User: Which surface of this Shewanella GNAT family N-acetyltransferase does the 64-residue minibinder cover?

Target: MQNSYLTPYHIVDFSPVYAQQVSELYHMAIQHIRHPRYPQAKLDAWSSSPRSSKFWQLKYQRNRAWLAVDSTQQVIGFISVETHFKQQGYIDCLYVAPAWQHQGIARALYLQLQAWVQQQRYPVLSVDASYLSKGLFEQHGFVLKQVSYQHKLGQTFNGFYMQKTLINNLVTGH

Starting binder: MDAEEEIRKIVQSERFRKFFYDEDTDEEDDKLFEKIFKSDKMYPLLDKLNRNSNYKDNYFFRLI

Here is the predicted structure of the unmutated complex.
């Protein structure tokens, strides 16, 4: 499809100037979830308030993140992956602003992450998916490995620990 | 000094909560958490102890 000149957003690397917008987006995306599995008490536990800009800045010095940014310089989505040995390839955030959902942004962010980790020769991607995102990861070739449970602020959350084995793309050369 | 004992103290402290939620942190806390987040030893320990504390809040909660 040849409409790139009409694309209402583009993907960039995280930089500290976006940290406050990432913080607000994470909180607002969660607070706008409407799903029978996530009543308000669970949403409040999931994100009680925006986290500090300094937390996001330090987190993404350690991890790798990409942002979808619209023409007004607003962050409308982001994805991130752990890069250190024991947690390498663990996708820990994927969020899209409510007004921008269902427009392929999550897929675009995931594909950006996948291309980068393949270039870095990561053998596996993994994630703890919610009831909301499990289907997305299944569509991208992730398979369920186990049900997981996390506790936060008196609430228990079911999750789906999923993995995708990446092709060993450097066995025989470039 | 026992790195695990020091991280346990941090996980239970107001410094830890302030780092995650407060924009107005002091320079010593900023340096402390920068050191922890850059460390392949201390950061995973902070994450693990916070997740397993079952105390007040899981600041490393990861669900998407």
């Amino acid at each position: 499809m040849q409409n790139s000149y009409l694309t209402p957003y583009h993907i960039v690397d995280f930089s500290p100037v976006y940290a406050q917008q990432v913080s607000e987006l994470y909180h607002m995306a969660i607070q706008h979830i409407r799903h029978p599995r996530y009543p308000q008490a669970k949403l409040d536990a999931w994100s009680s308030s925006p986290r500090s800009s300094k937390f996001w800045q330090l987190k993404y010095q350690r991890n790798r993140a990409w942002l979808a940014v619209d023409s007004t310089q607003q962050v409308i989505g982001f994805i991130s992956v752990e890069t250190h040995f024991k947690q390498q390839g663990y996708i820990d955030c994927l969020y899209v602003a409510p007004a921008w959902q269902h427009q392929g942004i999550a897929r675009a962010l995931y594909l950006q992450l996948q291309a980068w980790v393949q270039q870095q020769r990561y053998p596996v991607l993994s994630v703890d998916a919610s009831y909301l995102s499990k289907g997305l990861f299944e569509q991208h070739g992730f398979v369920l490995k186990q049900v997981s449970y996390q506790h936060k602020l008196g609430q228990t959350f079911n999750g789906f620990y999923m993995q995708k084995t990446l092709i060993n793309n450097l066995v025989t050369g470039h | 000094m026992d790195a695990e004992e020091e991280i346990r103290k941090i996980v239970q402290s107001e410094r830890f909560r302030k780092f995650f939620y407060d924009e107005d942190t002091d320079e010593e806390d900023d340096k402390l958490f920068e050191k922890i987040f850059k460390s392949d030893k201390m950061y995973p320990l902070l994450d693990k102890l916070n997740r397993n504390s079952n105390y007040k809040d899981n600041y490393f909660f990861r669900l998407i």

Model: It covers a target helix bearing Lys54, Phe55, Leu58 and Arg62, the loop before it, and strands around Tyr95 and Lys152. Binder helices meet the target helix, while the binder's tail reaches the strands. Every structure here is predicted, and every binding outcome is computed from those structures rather than measured.

User: Call the best design so far the parent. Will the target be bound less tightly after N58G+R62A?

Model: Yes, less tightly, the prediction says. In the binder's tail, Asn58 hydrogen-bonds to the backbone of target His151 and rests against Lys152; glycine does neither. Ala62 keeps the arginine's contacts with target Tyr90, Asp92 and Gln150, but lacks its charge. Either mutation could be responsible.

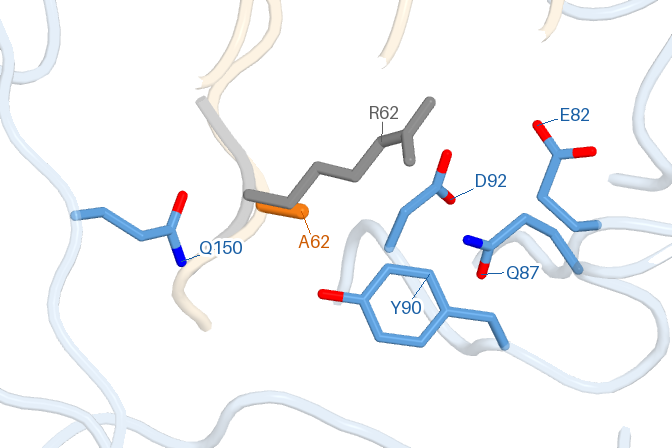
R62A near target Tyr90, Asp92 and Gln150, with the old side chain gray, the new one orange and target residues blue. Here and below, any dashes link polar atoms that lie close in one sampled model; a bond that most other predictions lack is treated as absent in the text.

User: Does the Y43I design bind more tightly than the parent?

Model: No, it is predicted to bind far less tightly. Tyr43, in the binder's fourth helix, lies against target Arg62, and isoleucine loses that contact. An aromatic face probably suits the flat, charged end of arginine better.

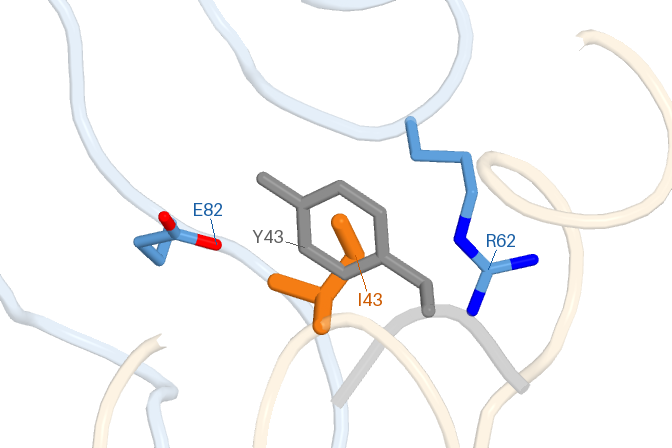
Y43I with target Arg62 and Glu82.

User: Is the interaction likely to be reinforced by N50S?

Model: Yes, likely reinforced, and this design becomes the parent. Neither residue at this loop position holds a steady target contact. Binder Phe60 now meets target Phe55, while bonds to target Lys54 and Arg51 drop out, so the benefit may be indirect.

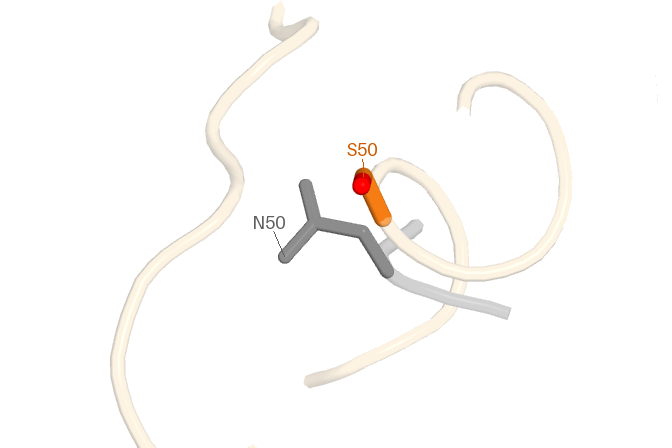
N50S, with no target residue close enough to draw.

User: Will binding be weaker after S39D+Y59E?

Model: Yes, far weaker in the model. Both mutations add negative charge to binder loops. Ser39's backbone hydrogen bond to target Arg62 fades, as does Tyr59's light contact with target Arg51. Binder Asp57 also loses its salt bridge to target Lys152. The two mutations' effects cannot be separated here.

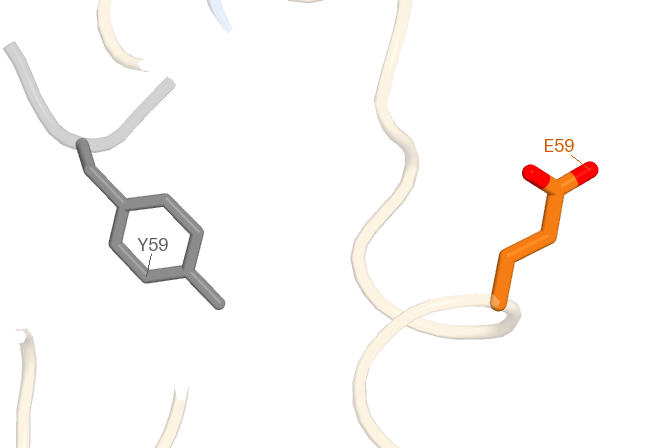
Y59E, with the old binder overlaid on the new pose and no target residue nearby.

User: Does D40M give a tighter binder than the parent?

Model: No, a weaker one is expected. Binder Asp40, in a loop, forms a salt bridge with target Arg62. Methionine keeps the neighbouring contact with target Phe85 but cannot pair with a charge, which probably explains the loss.

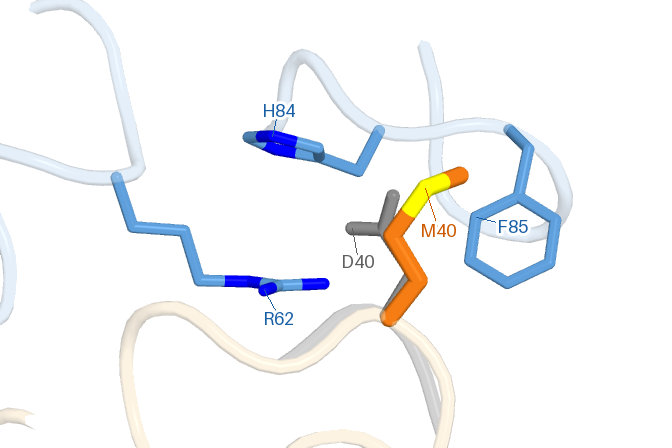
D40M with target Arg62, His84 and Phe85.

User: Is S39W+D47Q likely to reinforce the interaction?

Model: No, it likely undermines it severely. Trp39 loses serine's backbone bond to target Arg62. In the binder's fourth helix, Gln47 removes aspartate's unfavourable charge near target Glu82, but also its hydrogen bond to Gln87. Any relief from repulsion seems outweighed.

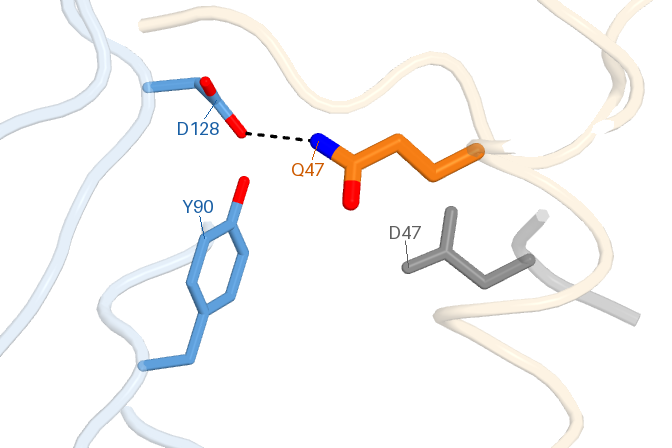
D47Q with target Tyr90 and Asp128, the old binder overlaid on the new pose.

User: Will the target be held less tightly after F61W?

Model: Yes, less tightly, as modelled. Both rings at this tail position sit among target Trp46, Gln150, Lys152 and Phe157. With tryptophan, nearby binder Asp57 and Asn58 lose contacts with target Leu153 and His151, suggesting that the larger ring displaces the tail.

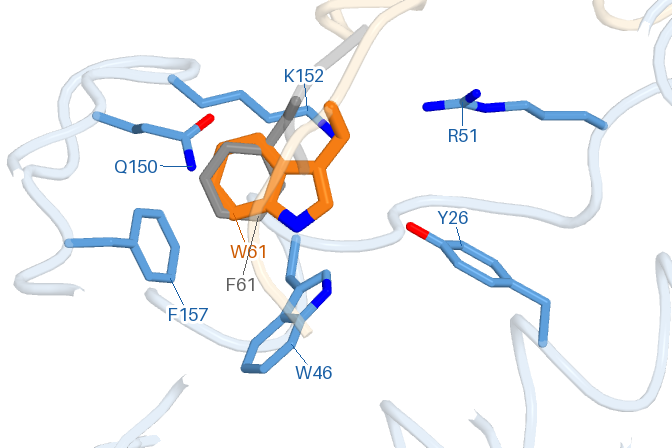
F61W with target Trp46, Gln150, Lys152 and Phe157.

User: Does the D22L design bind more tightly than the parent?

Model: No, the prediction is weaker binding. Aspartate and leucine in this binder loop both just graze target Ser52, so the added hydrophobic bulk finds little to cover. The salt bridge to target Lys152 disappears and one to Lys54 returns, but local contacts leave the result unexplained.

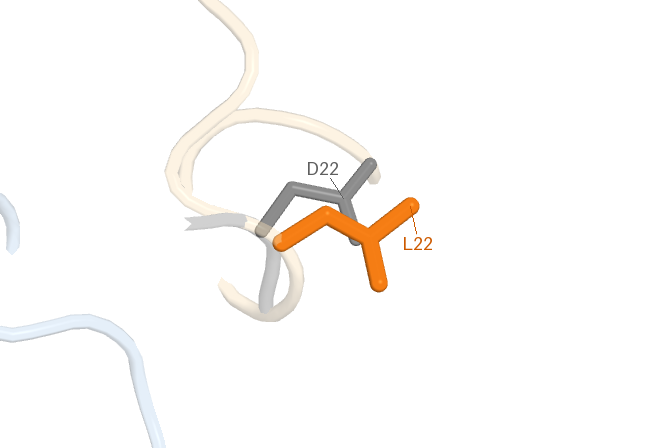
D22L, with no target residue close enough to draw.

User: Is the interaction likely to be strengthened by Y21F?

Model: No, likely weakened. Tyr21, in the binder's second helix, brushes the target loop from Ser48 to Ser52, plus Lys152. Phenylalanine settles against target Arg51 alone. The missing hydroxyl may suit these polar surroundings, although it makes no steady hydrogen bond.

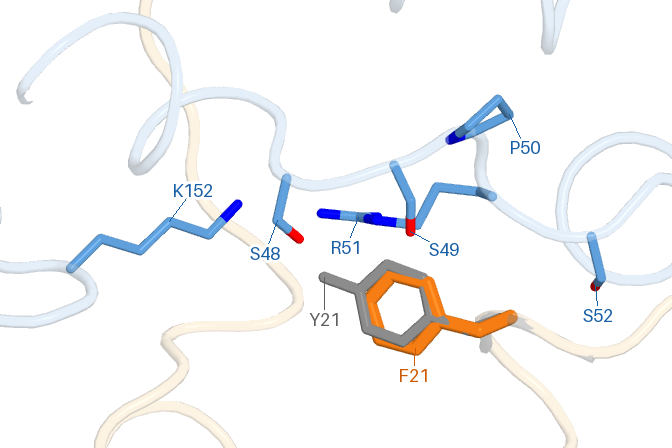
Y21F with target Ser48 through Ser52 and Lys152.

User: Will binding be looser after L63V?

Model: Yes, it is computed to be looser. Leu63, in the binder's tail, nestles against target Trp46, Ser130 and Phe157, and its backbone bonds to Tyr95. Valine touches only target Ser130 and Gln150, apparently too short to reach the aromatic rings.

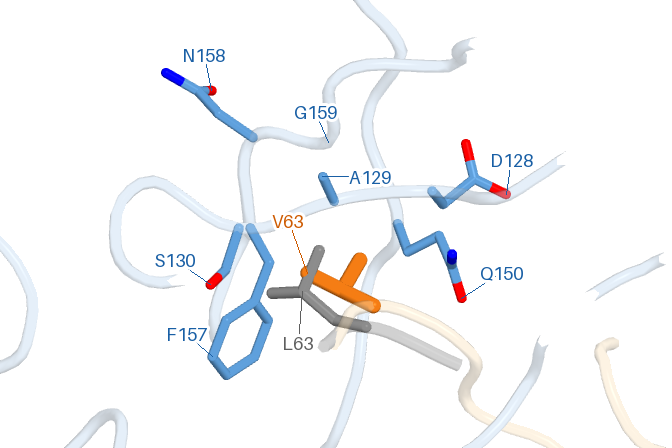
L63V with target Ser130, Gln150 and Phe157.

User: Does E23D make the binder grip more tightly than the parent?

Model: No, about as tightly, by prediction, so the parent stays. Glu23, in a binder loop, hydrogen-bonds to target Ser53. The shorter aspartate keeps that bonding and adds contacts with target Ser52 and Lys54, without evident benefit.

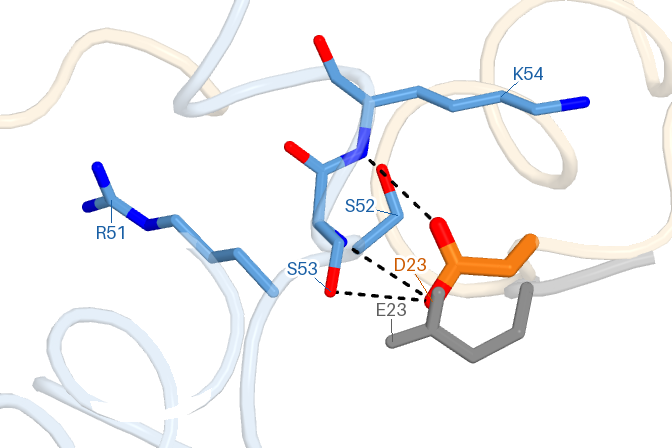
E23D with target Ser52, Ser53 and Lys54.

User: Is the interaction likely to be reinforced by F37K+D40E?

Model: No, likely undermined badly, and the binder cannot be placed with confidence. In the parent's third helix, Phe37 covers target Phe55, Leu58 and Lys59, while Asp40 pairs with target Arg62. Lysine puts a charge where hydrophobic packing was, and glutamate lengthens the acid. The lysine is the more plausible cause, but neither is tested alone.

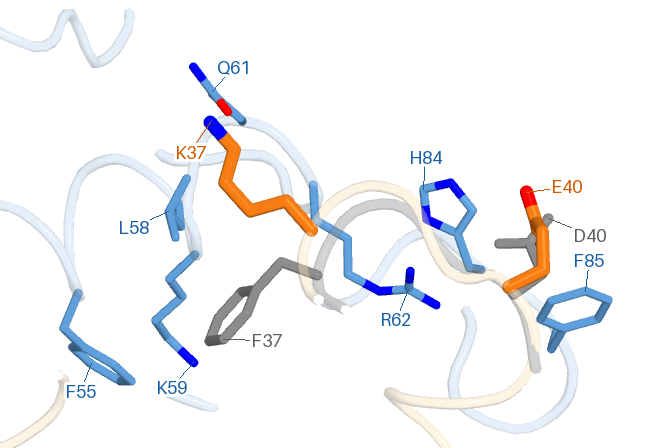
F37K+D40E laid onto the parent's pose, with target Phe55, Leu58, Lys59 and Arg62.

User: Will the target be bound less tightly after R51Y?

Model: No, the prediction is tighter binding, making this the new parent. Binder Arg51, in a loop, only skims target Gln150, and tyrosine has no steady contact. Binder Asn58 gains a backbone hydrogen bond to target Lys152. Removing a positive charge or reshaping the loop might help, but the cause is unclear.

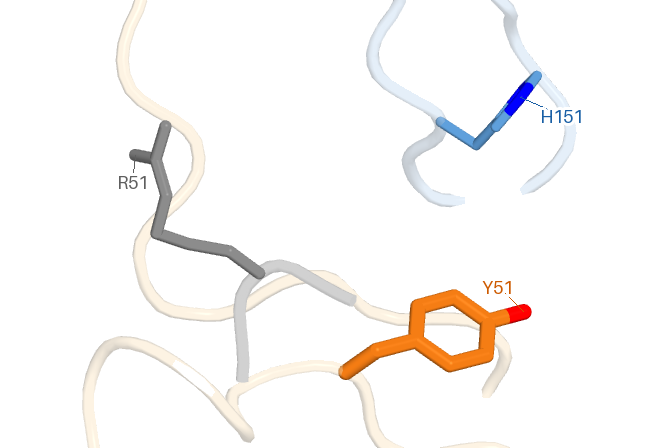
R51Y with target His151, the old binder overlaid on the new pose.

User: Does the F20V design bind more tightly than its parent?

Model: No, less tightly in the model. Phe20, in the binder's second helix, lies against target Arg51 and Phe55 and makes a backbone bond with Ser52. Valine keeps these partners, but presumably covers them less fully than a ring does.

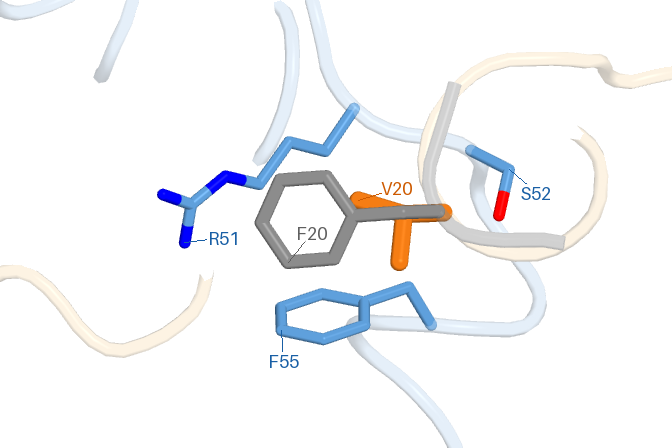
F20V with target Arg51, Ser52 and Phe55.

User: Is Y43W likely to strengthen the interaction?

Model: No, likely to weaken it. Tryptophan still lies against target Arg62, though the backbone bond from binder Asn58 to target Lys152 goes. The loss is milder than with isoleucine on an earlier parent, suggesting that a ring helps and tyrosine's shape fits best.

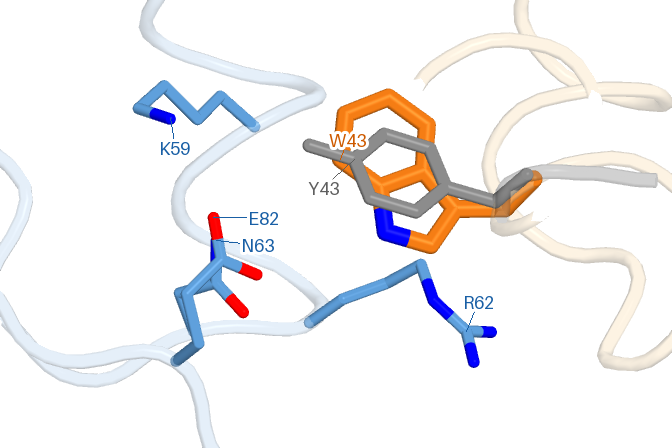
Y43W with target Lys59, Arg62 and Asn63.

User: On the current parent, will binding be weaker after E23D?

Model: No, it is expected to be about equal, and the parent is kept. Aspartate preserves the hydrogen bonding to target Ser53 and adds contact with Ser52, while binder Asn58 loses its backbone bond to target Lys152. Either acid seems to serve.

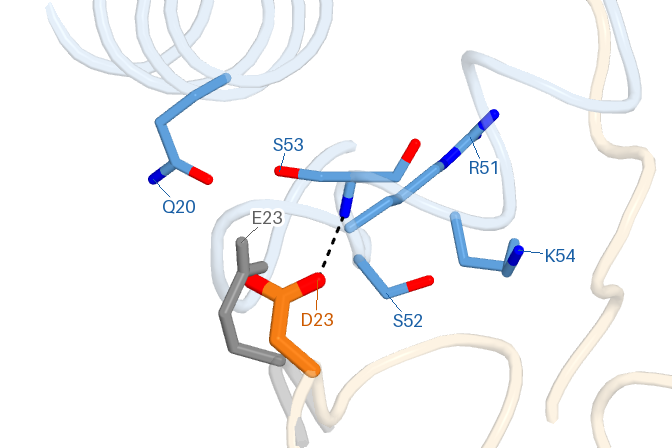
E23D with target Arg51, Ser52 and Ser53.

User: Does the Y59N design hold the target more tightly than the parent?

Model: No, far less tightly, as predicted. Binder Tyr59 hardly touches target Arg51, yet with asparagine, binder Asp57 and Asn58 both let go of target Lys152. The design containing Y59E loses that grip too, so the ring may brace the tail.

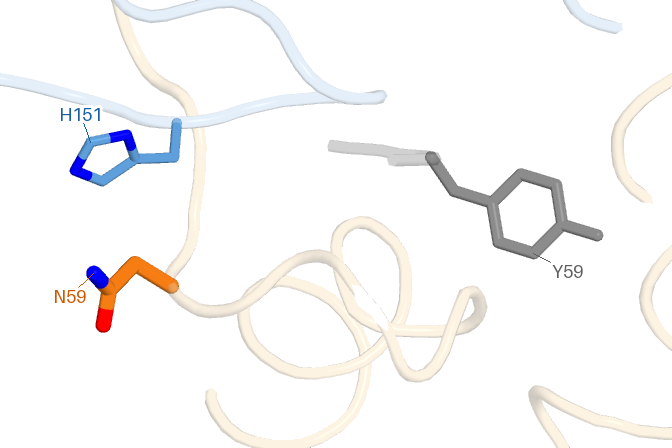
Y59N with target His151, the old binder overlaid on the new pose.

User: Is the interaction likely to be reinforced by S39L?

Model: No, likely undermined sharply. In this parent, serine and leucine alike merely brush target Arg62, so direct contacts explain little. The paired mutations with aspartate or tryptophan here also fare much worse, hinting that this binder loop needs a small residue.

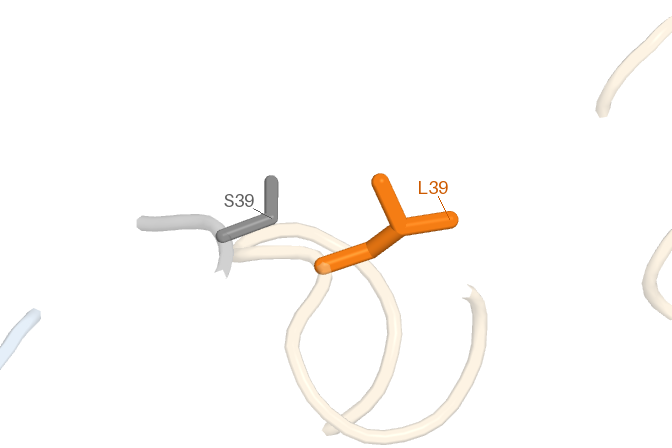
S39L, with no target residue close enough to draw.

User: Will the target be bound less tightly after D22S+E23D?

Model: No, more tightly, the model says, and both mutations are kept. Binder Ser22 grazes target Ser52 just as aspartate does, while Asp23 touches Ser52 and hydrogen-bonds with Ser53 and Lys54. Since E23D alone changes little on this parent, the gain seems to require Ser22, alone or in combination. A small polar residue may suit this loop, where leucine does not.

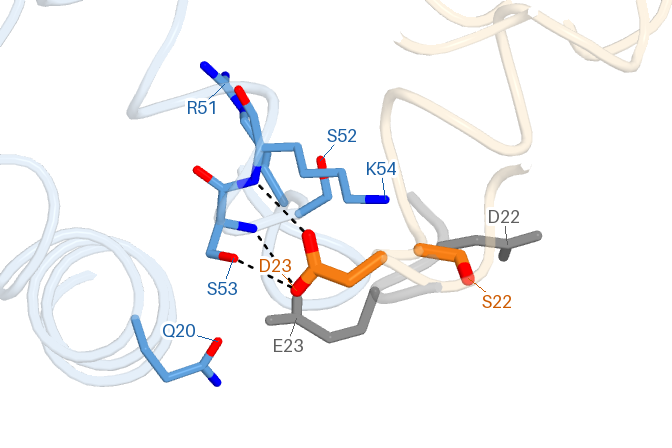
D22S+E23D with target Ser52, Ser53 and Lys54.

User: Which design is best overall?

Model: The one carrying D22S+E23D+N50S+R51Y. It is predicted to bind far better than the start, with a confidently modelled interface.

Final binder: MDAEEEIRKIVQSERFRKFFYSDDTDEEDDKLFEKIFKSDKMYPLLDKLSYNSNYKDNYFFRLI

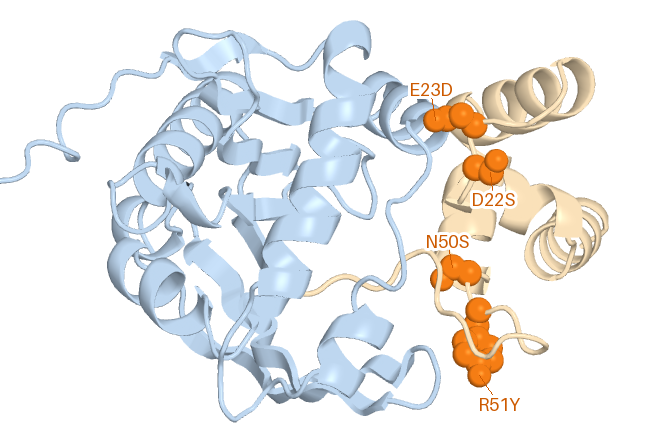
The final complex, with the target pale blue, the binder pale orange and the mutated side chains as orange spheres.

User: What does this target want from a binder?

Model: The predictions favor aromatic cover for the target helix around Phe55 and Leu58, supplied by binder Phe19, Phe20 and Phe37. They favor an acid at binder position 40 and tyrosine at 43 beside target Arg62, and an acid at 23 for target Ser53. Binder Asp30 and Asp57 pair with target Lys54 and Lys152.

In the tail, they favor Phe61 and Leu63 against target Trp46 and Phe157. Binder Ile64 packs against target Leu94, Val127 and Phe137, although it is never varied. At the margins, they favor serine at binder positions 22, 39 and 50 and tyrosine at 21, 51 and 59, possibly through indirect effects on shape.

They argue against shrinking binder Phe20 or Leu63, putting tryptophan at 43 or 61, neutralizing Asp40, enlarging Ser39, or trading Tyr59 for a smaller polar residue.